The target was subunit J of an NAD(P)H dehydrogenase from Chloroflexota. Its binding site combined acidic helical segments with neighboring strands and loops, and the binder was a 124-residue nanobody.

Target sequence: MLRKMAENPESTVPNDADVDQDSESTESLDHLSPSRRSLLKRVGEFLDNDAVVAGTLNDLPLITVQLDDLVSVCQRLKSEESLDFKMLLCMSCVDYIEYFQMVYFLHSLQHEQTLVIKANTPYQNPDVPSITGIWNAANWYEREAHDLFGVMFSDHPDLSPILLYDEFEGYPGRKEFPFHDYQEF

Starting nanobody: QVQLQESGGGLVQTGGSLRLSCKASGRTSSIYRMAWSRQAPGKQREFVASINWDSGSTYYSGSVKGRFTVSRDNAKETVYLQMNDLKPEDSAVYYCAAMLRSENIYLFSNYDYWGRGTQVTVSS

Here is the predicted structure of the unmutated complex.
């Protein structure tokens, strides 16, 4: 789908006003099945939040949300009967060097649909609201992310280490971690 | 084209307050989001706070949440950062930035325009 040109179709210079802000979501959605495109549209309308950005992860619908909206979005996606995302399939933390990205795979058995949620964090002092109050399955995933990346999870009941011993220094999931200096005894 | 100018920095005692201003000029109707970042000597630049230009929605880093407040005055085309309960670790050059599209607010390359910065120094 082509972006709308400015009112001057004979211009020798493209109108930069139409570049990028509207095109990414539309073009990336063509590979989704009709039912997955419909889900993404319904979620966008339901949430009615300009800070929520629609997208895709491979063939799955995706929304990117801000950290302050994460808990409320997740609660609403679980509780709305027409959406009914009662399962957290998995969760991961991705190190992009300048920031971390939390990735959540939500599933509705009733509607047989999967939705991906991404939330970016600052690299310095990463603090993510815990979703353990919504899906108990998040407990272990958040502890794992804390151990490996040093992401704090506010309101998590217990962030004690699960993968590392207590005296371990640093966060081995980070790209900056100096494995060559680590001594294992 | 947008130009950003920060002001209001200075020296303050621990526990004190400062209010930073960022005046935007030029094609300010193109602004989607304004943000504050900071950088202390020898450290990486750090996201502080942001505000959506039209809706006024705000987001804060965990290190400043509850102590700092970002606000806007669209009539003056100015964004403010009210900094309360300042600590020595808040000492940095504070930068104002403008983002033209809804993108990752923690990726600094997504900010199209930057101010020159204003120094904040918190004495212990």
């Amino acid at each position: 789908m082509l972006r709308k040109m400015a009112e001057n179709p004979e211009s020798t210079v493209p109108n930069d006003a139409d570049v990028d802000q509207d095109s990414e979501s539309t073009e990336s959605l063509d590979h989704l099945s009709p039912s997955r495109r419909s889900l993404l549209k319904r979620v966008g309308e339901f949430l009615d939040n300009d800070a929520v950005v629609a997208g895709t992860l491979n063939d799955l619908p995706l929304i990117t949300v801000q950290l302050d909206d994460l808990v409320s979005v997740c609660q609403r996606l679980k509780s709305e009967e027409s959406l009914d995302f009662k399962m957290l399939l998995c969760m991961s933390c991705v190190d992009y060097i300048e920031y971390f990205q939390m990735v959540y795979f939500l599933h509705s058995l009733q509607h047989e649909q999967t939705l991906v949620i991404k939330a970016n964090t600052p690299y310095q002092n990463p603090d993510v609201p815990s979703i353990t109050g919504i899906w108990n399955a998040a407990n272990w995933y958040e502890r794992e992310a804390h151990d490996l990346f040093g992401v704090m999870f506010s309101d998590h009941p217990d962030l004690s280490p699960i993968l590392l011993y207590d005296e371990f220094e640093g966060y081995p999931g980070r790209k900056e971690f100096p494995f060559h200096d680590y001594q294992e005894f | 084209q947008v130009q950003l100018q920060e002001s209001g920095g200075g020296l303050v005692q621990t526990g004190g307050s400062l209010r930073l201003s960022c005046k935007a000029s030029g094609r300010t109707s193109s602004i989607y989001r304004m943000a504050w970042s900071r950088q202390a000597p020898g450290k990486q630049r750090e996201f502080v706070a942001s505000i959506n230009w039209d809706s006024g929605s705000t987001y804060y880093s965990g290190s400043v949440k509850g102590r700092f407040t970002v606000s806007r005055d669209n009539a003056k085309e100015t964004v403010y950062l009210q900094m309360n309960d300042l600590k020595p670790e808040d000492s940095a050059v504070y930068y104002c930035a403008a983002m033209l599209r809804s993108e990752n607010i923690y990726l600094f390359s997504n900010y199209d325009y930057w101010g020159r910065g204003t120094q904040v120094t918190v004495s212990s």

Residues are numbered sequentially along each chain, without an antibody numbering scheme. All structures and changes in binding were computed, and none was checked by experiment.

At the start, the nanobody's three binding loops (CDRs) all reached the site. Tyr32 in CDR1 hydrogen-bonded to the backbone of target Asp50, CDR2 met target Gln66, Asp68 and Asp69, and CDR3 lay against target Glu98 and Asn120 to Pro122. The framework contacted target Gln124 and Asn125. Each round mutated the best nanobody so far, called the baseline.

## Round 1: positions 106 and 107

Tyr106→Phe and Leu107→Pro, both in CDR3, were computed to be strongly unfavorable. Tyr106 had rested against target Asn120, Thr121 and Pro122, and Leu107 against target Glu98. The variant could not be placed reliably. Proline may have distorted the loop, although its effect was not isolated.

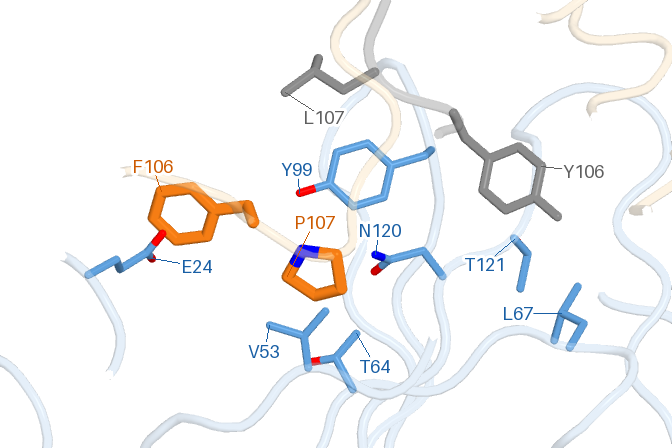
Tyr106→Phe and Leu107→Pro overlaid on the baseline pose near target Tyr99, Asn120 and Thr121, with old side chains gray, new ones orange and target residues blue. The close-ups each come from a single predicted structure, whose polar contacts are dashed; the text follows the consensus of the predictions, so the two can differ.

## Round 2: positions 59 and 102

With Tyr59→Ser in CDR2 and Ser102→Asn in CDR3, predicted affinity increased, and the variant became the baseline. Ser59 lost the tyrosine's hydrogen bond to target Asp69 and most of its packing. Ser102 had only grazed the target, but in the shifted pose Asn102 hydrogen-bonded to the backbone of target Asp50 and Ala51. The longer amide's gains plausibly outweighed the loss.

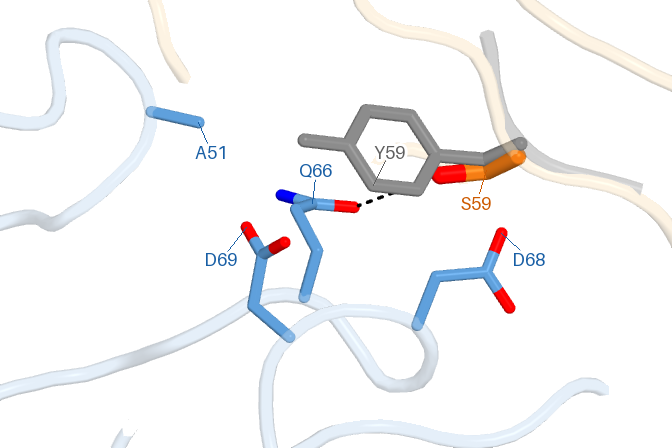
Tyr59→Ser beside target Gln66, Asp68 and Asp69.

## Round 3: positions 58 and 106

The variant carrying Thr58→Ser and Tyr106→Gly was expected to be a much weaker binder. No dependable binding mode emerged. Thr58 in CDR2 had only brushed target Asp68, so removal of the well-packed Tyr106 ring was the likelier cause.

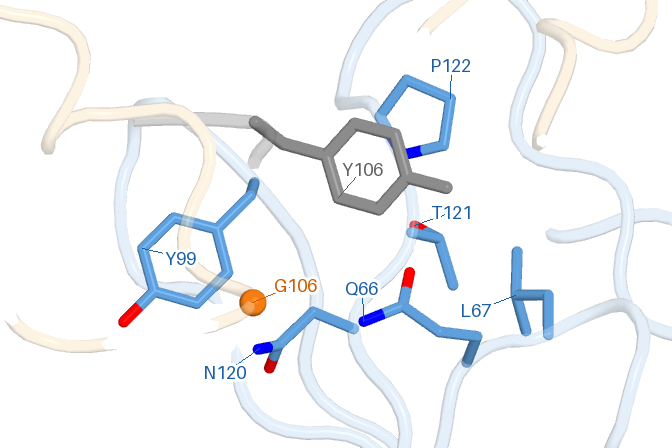
Tyr106→Gly overlaid on the baseline pose near target Asn120, Thr121 and Pro122.

## Round 4: position 106

Tyr106→Leu alone sharply decreased predicted affinity and left the pose uncertain. Leucine is hydrophobic but branched, which suggested that target Asn120 to Pro122 needed a broad, flat partner.

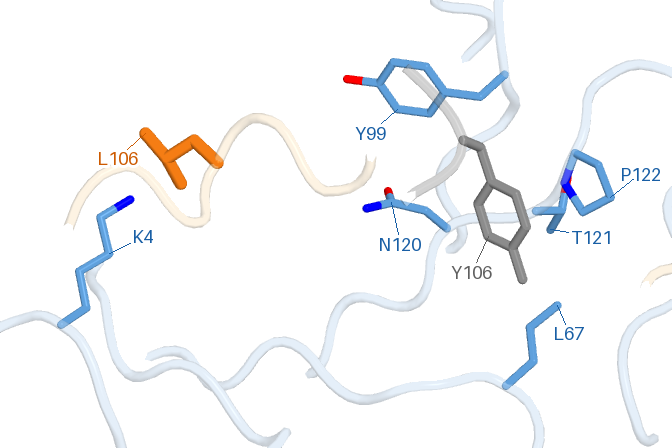
Tyr106→Leu overlaid on the baseline pose near target Leu67, Asn120 and Pro122.

## Round 5: positions 52 and 105

Asn52→Arg in CDR2 and Ile105→Val in CDR3 were computed to be favorable, and both were carried forward. Asn52 had lacked a steady partner, whereas the long, positive Arg52 formed a salt bridge with target Asp48 and lay against target Asp50. Residue 105 skimmed target Gln66 before and after.

As the pose shifted, binder Arg33 gained packing with target Gln66 and a salt bridge to target Asp68, to which binder Ser57 now hydrogen-bonded. Binder Asn104 lost contact with target Tyr99. Better charge pairing probably contributed, though the mutations were tested together.

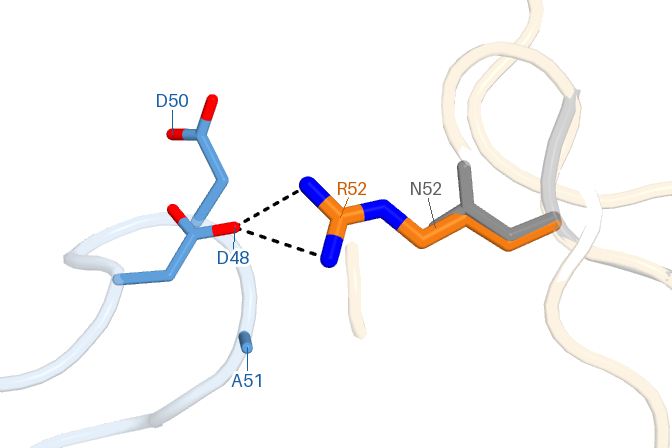
Asn52→Arg near target Asp48, Asp50 and Ala51, with the old binder overlaid on the new pose.

## Round 6: positions 103 and 107

Combining Glu103→Gly and Leu107→Tyr in CDR3 greatly decreased predicted affinity, and no reliable complex was obtained. The Glu103 backbone had hydrogen-bonded to target Gln66, while Leu107 had rested on target Glu98 and Tyr99. Glycine may have loosened the loop, or tyrosine may have been too bulky.

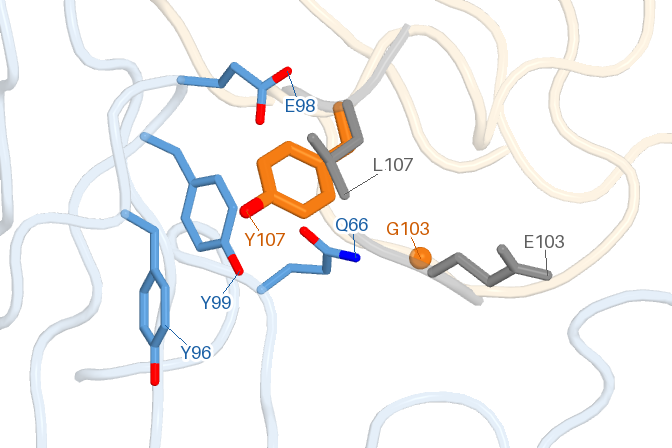
Glu103→Gly and Leu107→Tyr overlaid on the baseline pose near target Gln66, Glu98 and Tyr99.

## Round 7: positions 52 and 58

Arg52→Ser with Thr58→Val was computed to be highly unfavorable, leaving the binding mode unresolved. Because Thr58 had been marginal to the interface, loss of the salt bridge to target Asp48 was the more plausible explanation.

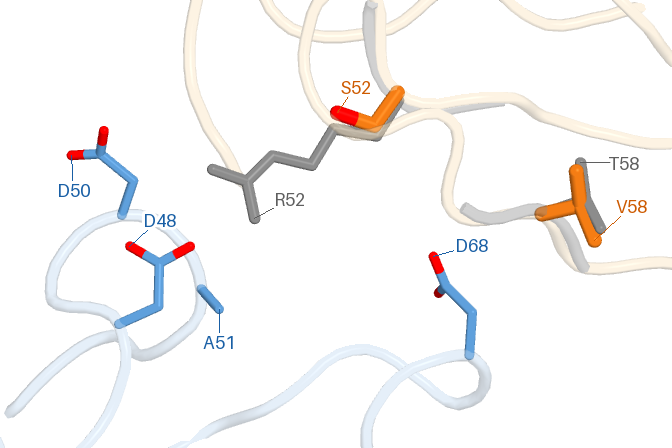
Arg52→Ser and Thr58→Val overlaid on the baseline pose near target Asp48, Asp50 and Asp68.

## Round 8: positions 52 and 104

Arg52→Lys and Asn104→Val gave a variant expected to bind far more weakly, with no trustworthy pose. Lysine kept the charge but lacked the forked guanidinium group that had met target Asp48. Valine might also have disturbed the CDR3 contact between Asn104 and target Asn120, so the cause remained ambiguous.

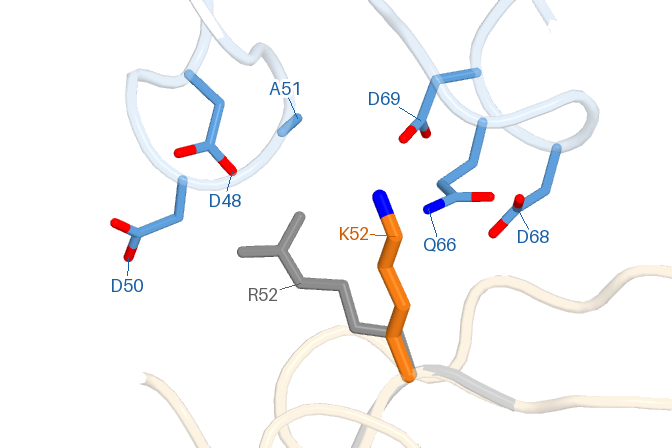
Arg52→Lys overlaid on the baseline pose near target Asp48 and Asp50.

## Round 9: positions 102 and 106

After Asn102→Glu and Tyr106→Phe, predicted affinity decreased steeply. Phe106 preserved the ring's packing. Glu102 still hydrogen-bonded to target Gln66, and its backbone reached target Arg3, but it lost target Asp50 and Val53.

In the altered pose, binder Arg52 switched its salt bridge from target Asp48 to Asp50, binder Arg33 lost target Gln66 and Asp68, and binder Asn104 regained target Tyr99. A negative charge beside the acidic patch may have driven this rearrangement.

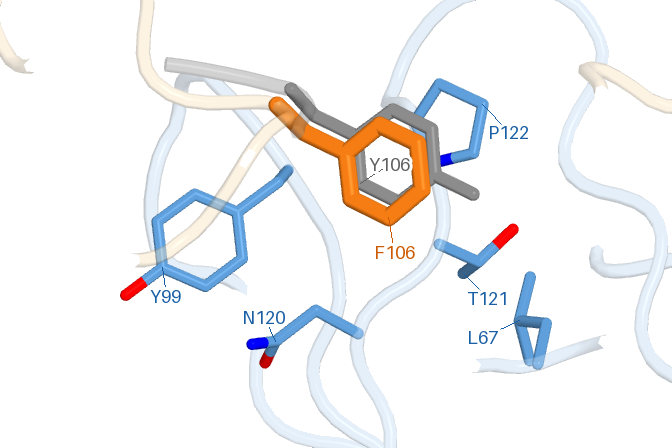
Tyr106→Phe beside target Asn120, Thr121 and Pro122.

## Round 10: position 106

By itself, Tyr106→Phe was computed to be unfavorable. The ring kept its partners, but hydrogen bonds disappeared elsewhere, between binder Ser57 and target Asp68 and between binder Lys65 and target Ser154. The local contacts did not explain why removing the hydroxyl mattered.

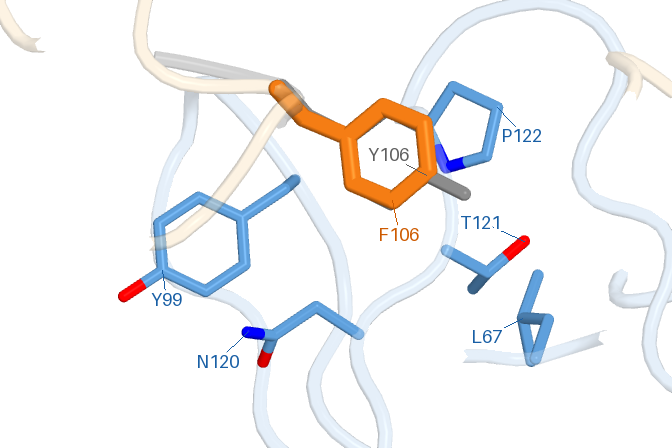
Tyr106→Phe among target Leu67, Tyr99 and Asn120 to Pro122.

## Round 11: positions 57 and 106

Ser57→Gly with Tyr106→His was expected to give a much weaker binder, and its placement was uncertain. Glycine removed the CDR2 side chain that had engaged target Asp68, while histidine offered target Pro122 a smaller, more polar ring. Either could have been responsible.

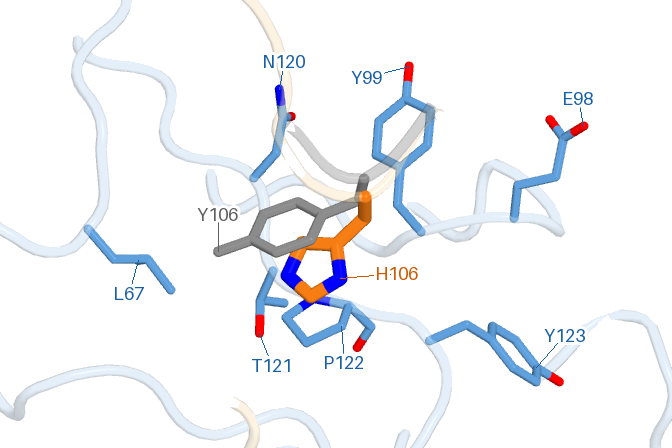
Tyr106→His overlaid on the baseline pose near target Tyr99 and Asn120 to Tyr123.

## Round 12: position 52

The single mutation Arg52→Gln caused a large decrease in predicted affinity, with no convincing complex. Glutamine is polar but neutral and cannot form a salt bridge with target Asp48. This round isolated the arginine's importance and supported charge pairing as an explanation.

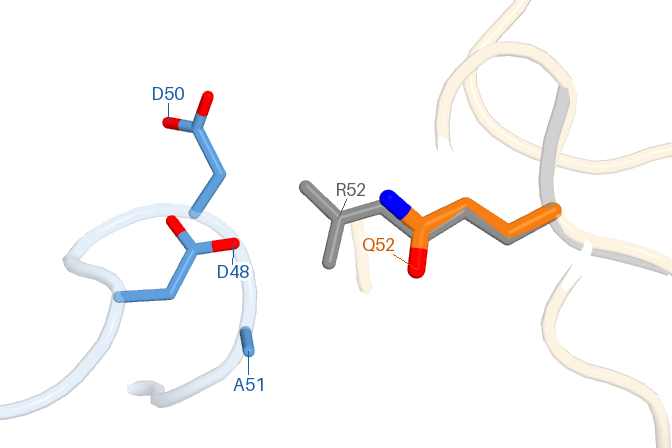
Arg52→Gln overlaid on the baseline pose near target Asp48, Asp50 and Ala51.

## Round 13: position 102

Asn102→Val was computed to be very unfavorable, and the pose was poorly defined. Asn102 had hydrogen-bonded to target Gln66 and the Asp50 backbone while touching target Val53. Valine's side chain cannot form hydrogen bonds, so nonpolar contact alone was apparently insufficient.

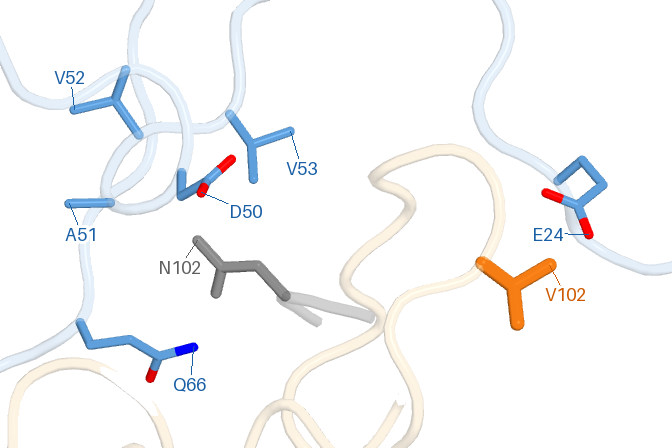
Asn102→Val overlaid on the baseline pose near target Asp50, Val53 and Gln66.

## Round 14: position 59

Ser59→Tyr increased predicted affinity and entered the baseline. Serine had contacted only target Asp68. The restored tyrosine spread across target Leu67, Asp68, Pro122 and Asp127 and hydrogen-bonded to the Asp127 backbone. These partners largely differed from its original ones, suggesting that the intervening pose shifts had given the ring a new surface to cover.

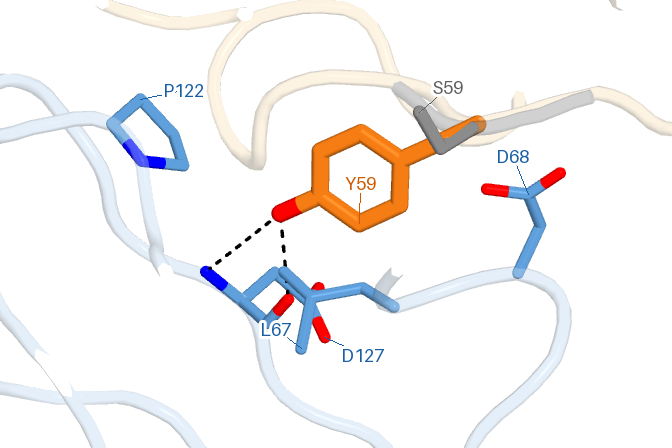
Ser59→Tyr beside target Leu67, Asp68, Pro122 and Asp127.

## Round 15: positions 101 and 106

Arg101→Lys and Tyr106→Phe left predicted affinity essentially unchanged, and the baseline was retained. Neither residue at CDR3 position 101 made steady contact. Phe106 kept the tyrosine's packing and also reached target Leu67. The contrast with round 10 could have reflected Tyr59, Lys101 or this added contact.

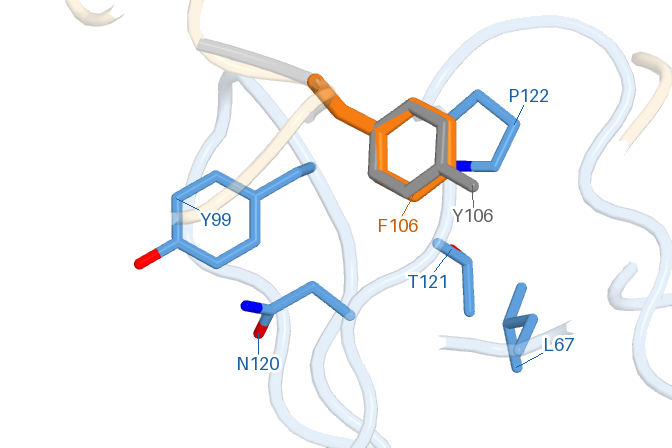
Tyr106→Phe near target Leu67, Asn120, Thr121 and Pro122.

## Round 16: positions 104 and 106

Together, Asn104→Gly and Tyr106→Ile were computed to be strongly unfavorable, and no credible pose remained. Both original residues had rested against target Asn120. Isoleucine, like leucine, probably replaced the ring poorly, although glycine may have added to the loss.

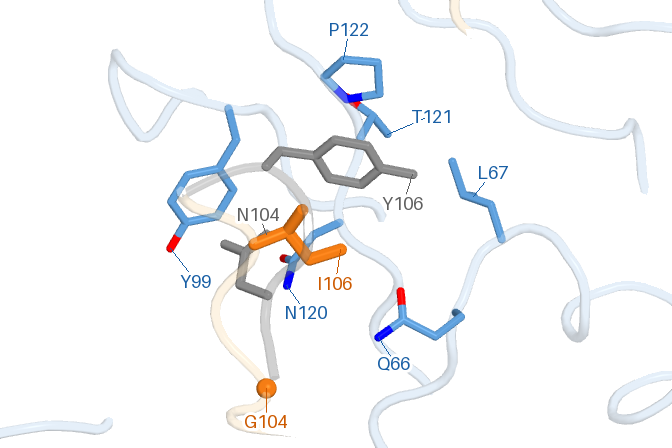
Asn104→Gly and Tyr106→Ile overlaid on the baseline pose near target Tyr99, Asn120 and Pro122.

## The final design and the target's preferences

The best design was the round 14 variant, which was expected to be a far stronger binder than the start. It carried Asn52→Arg, Ser102→Asn and Ile105→Val, with position 59 returned to tyrosine.

Final nanobody: QVQLQESGGGLVQTGGSLRLSCKASGRTSSIYRMAWSRQAPGKQREFVASIRWDSGSTYYSGSVKGRFTVSRDNAKETVYLQMNDLKPEDSAVYYCAAMLRNENVYLFSNYDYWGRGTQVTVSS

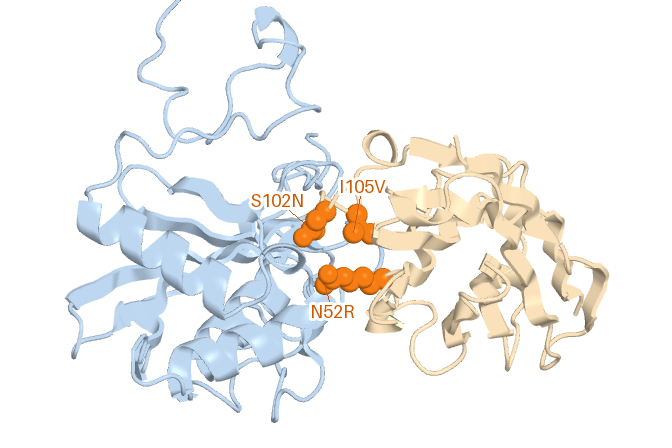
The final complex, with the target pale blue, the binder pale orange and side chains that differ from the start shown as orange spheres.

Against the acidic part of the site, the predictions favored positive charge and hydrogen-bond donors. Binder Arg52 paired with target Asp48, while binder Arg33 and Ser57 engaged target Asp68. Position 102 was best served by asparagine, a neutral amide that reached target Gln66 and the Asp50 backbone.

Around target Pro122, the predictions favored large aromatic rings at binder positions 59 and 106. Tyrosine suited both, and phenylalanine at 106 was tolerated in only one combination. Framework contacts with target Gln124, Asn125, Asp127 and Ser154 extended the interface but were never varied, and Val105 had no demonstrated benefit of its own.

The predictions argued against neutral residues at binder position 52, valine at 102, and small or aliphatic residues at 106. Glutamate at 102, proline or tyrosine at 107, and glycine at contact positions also looked risky, although that evidence came only from paired mutations.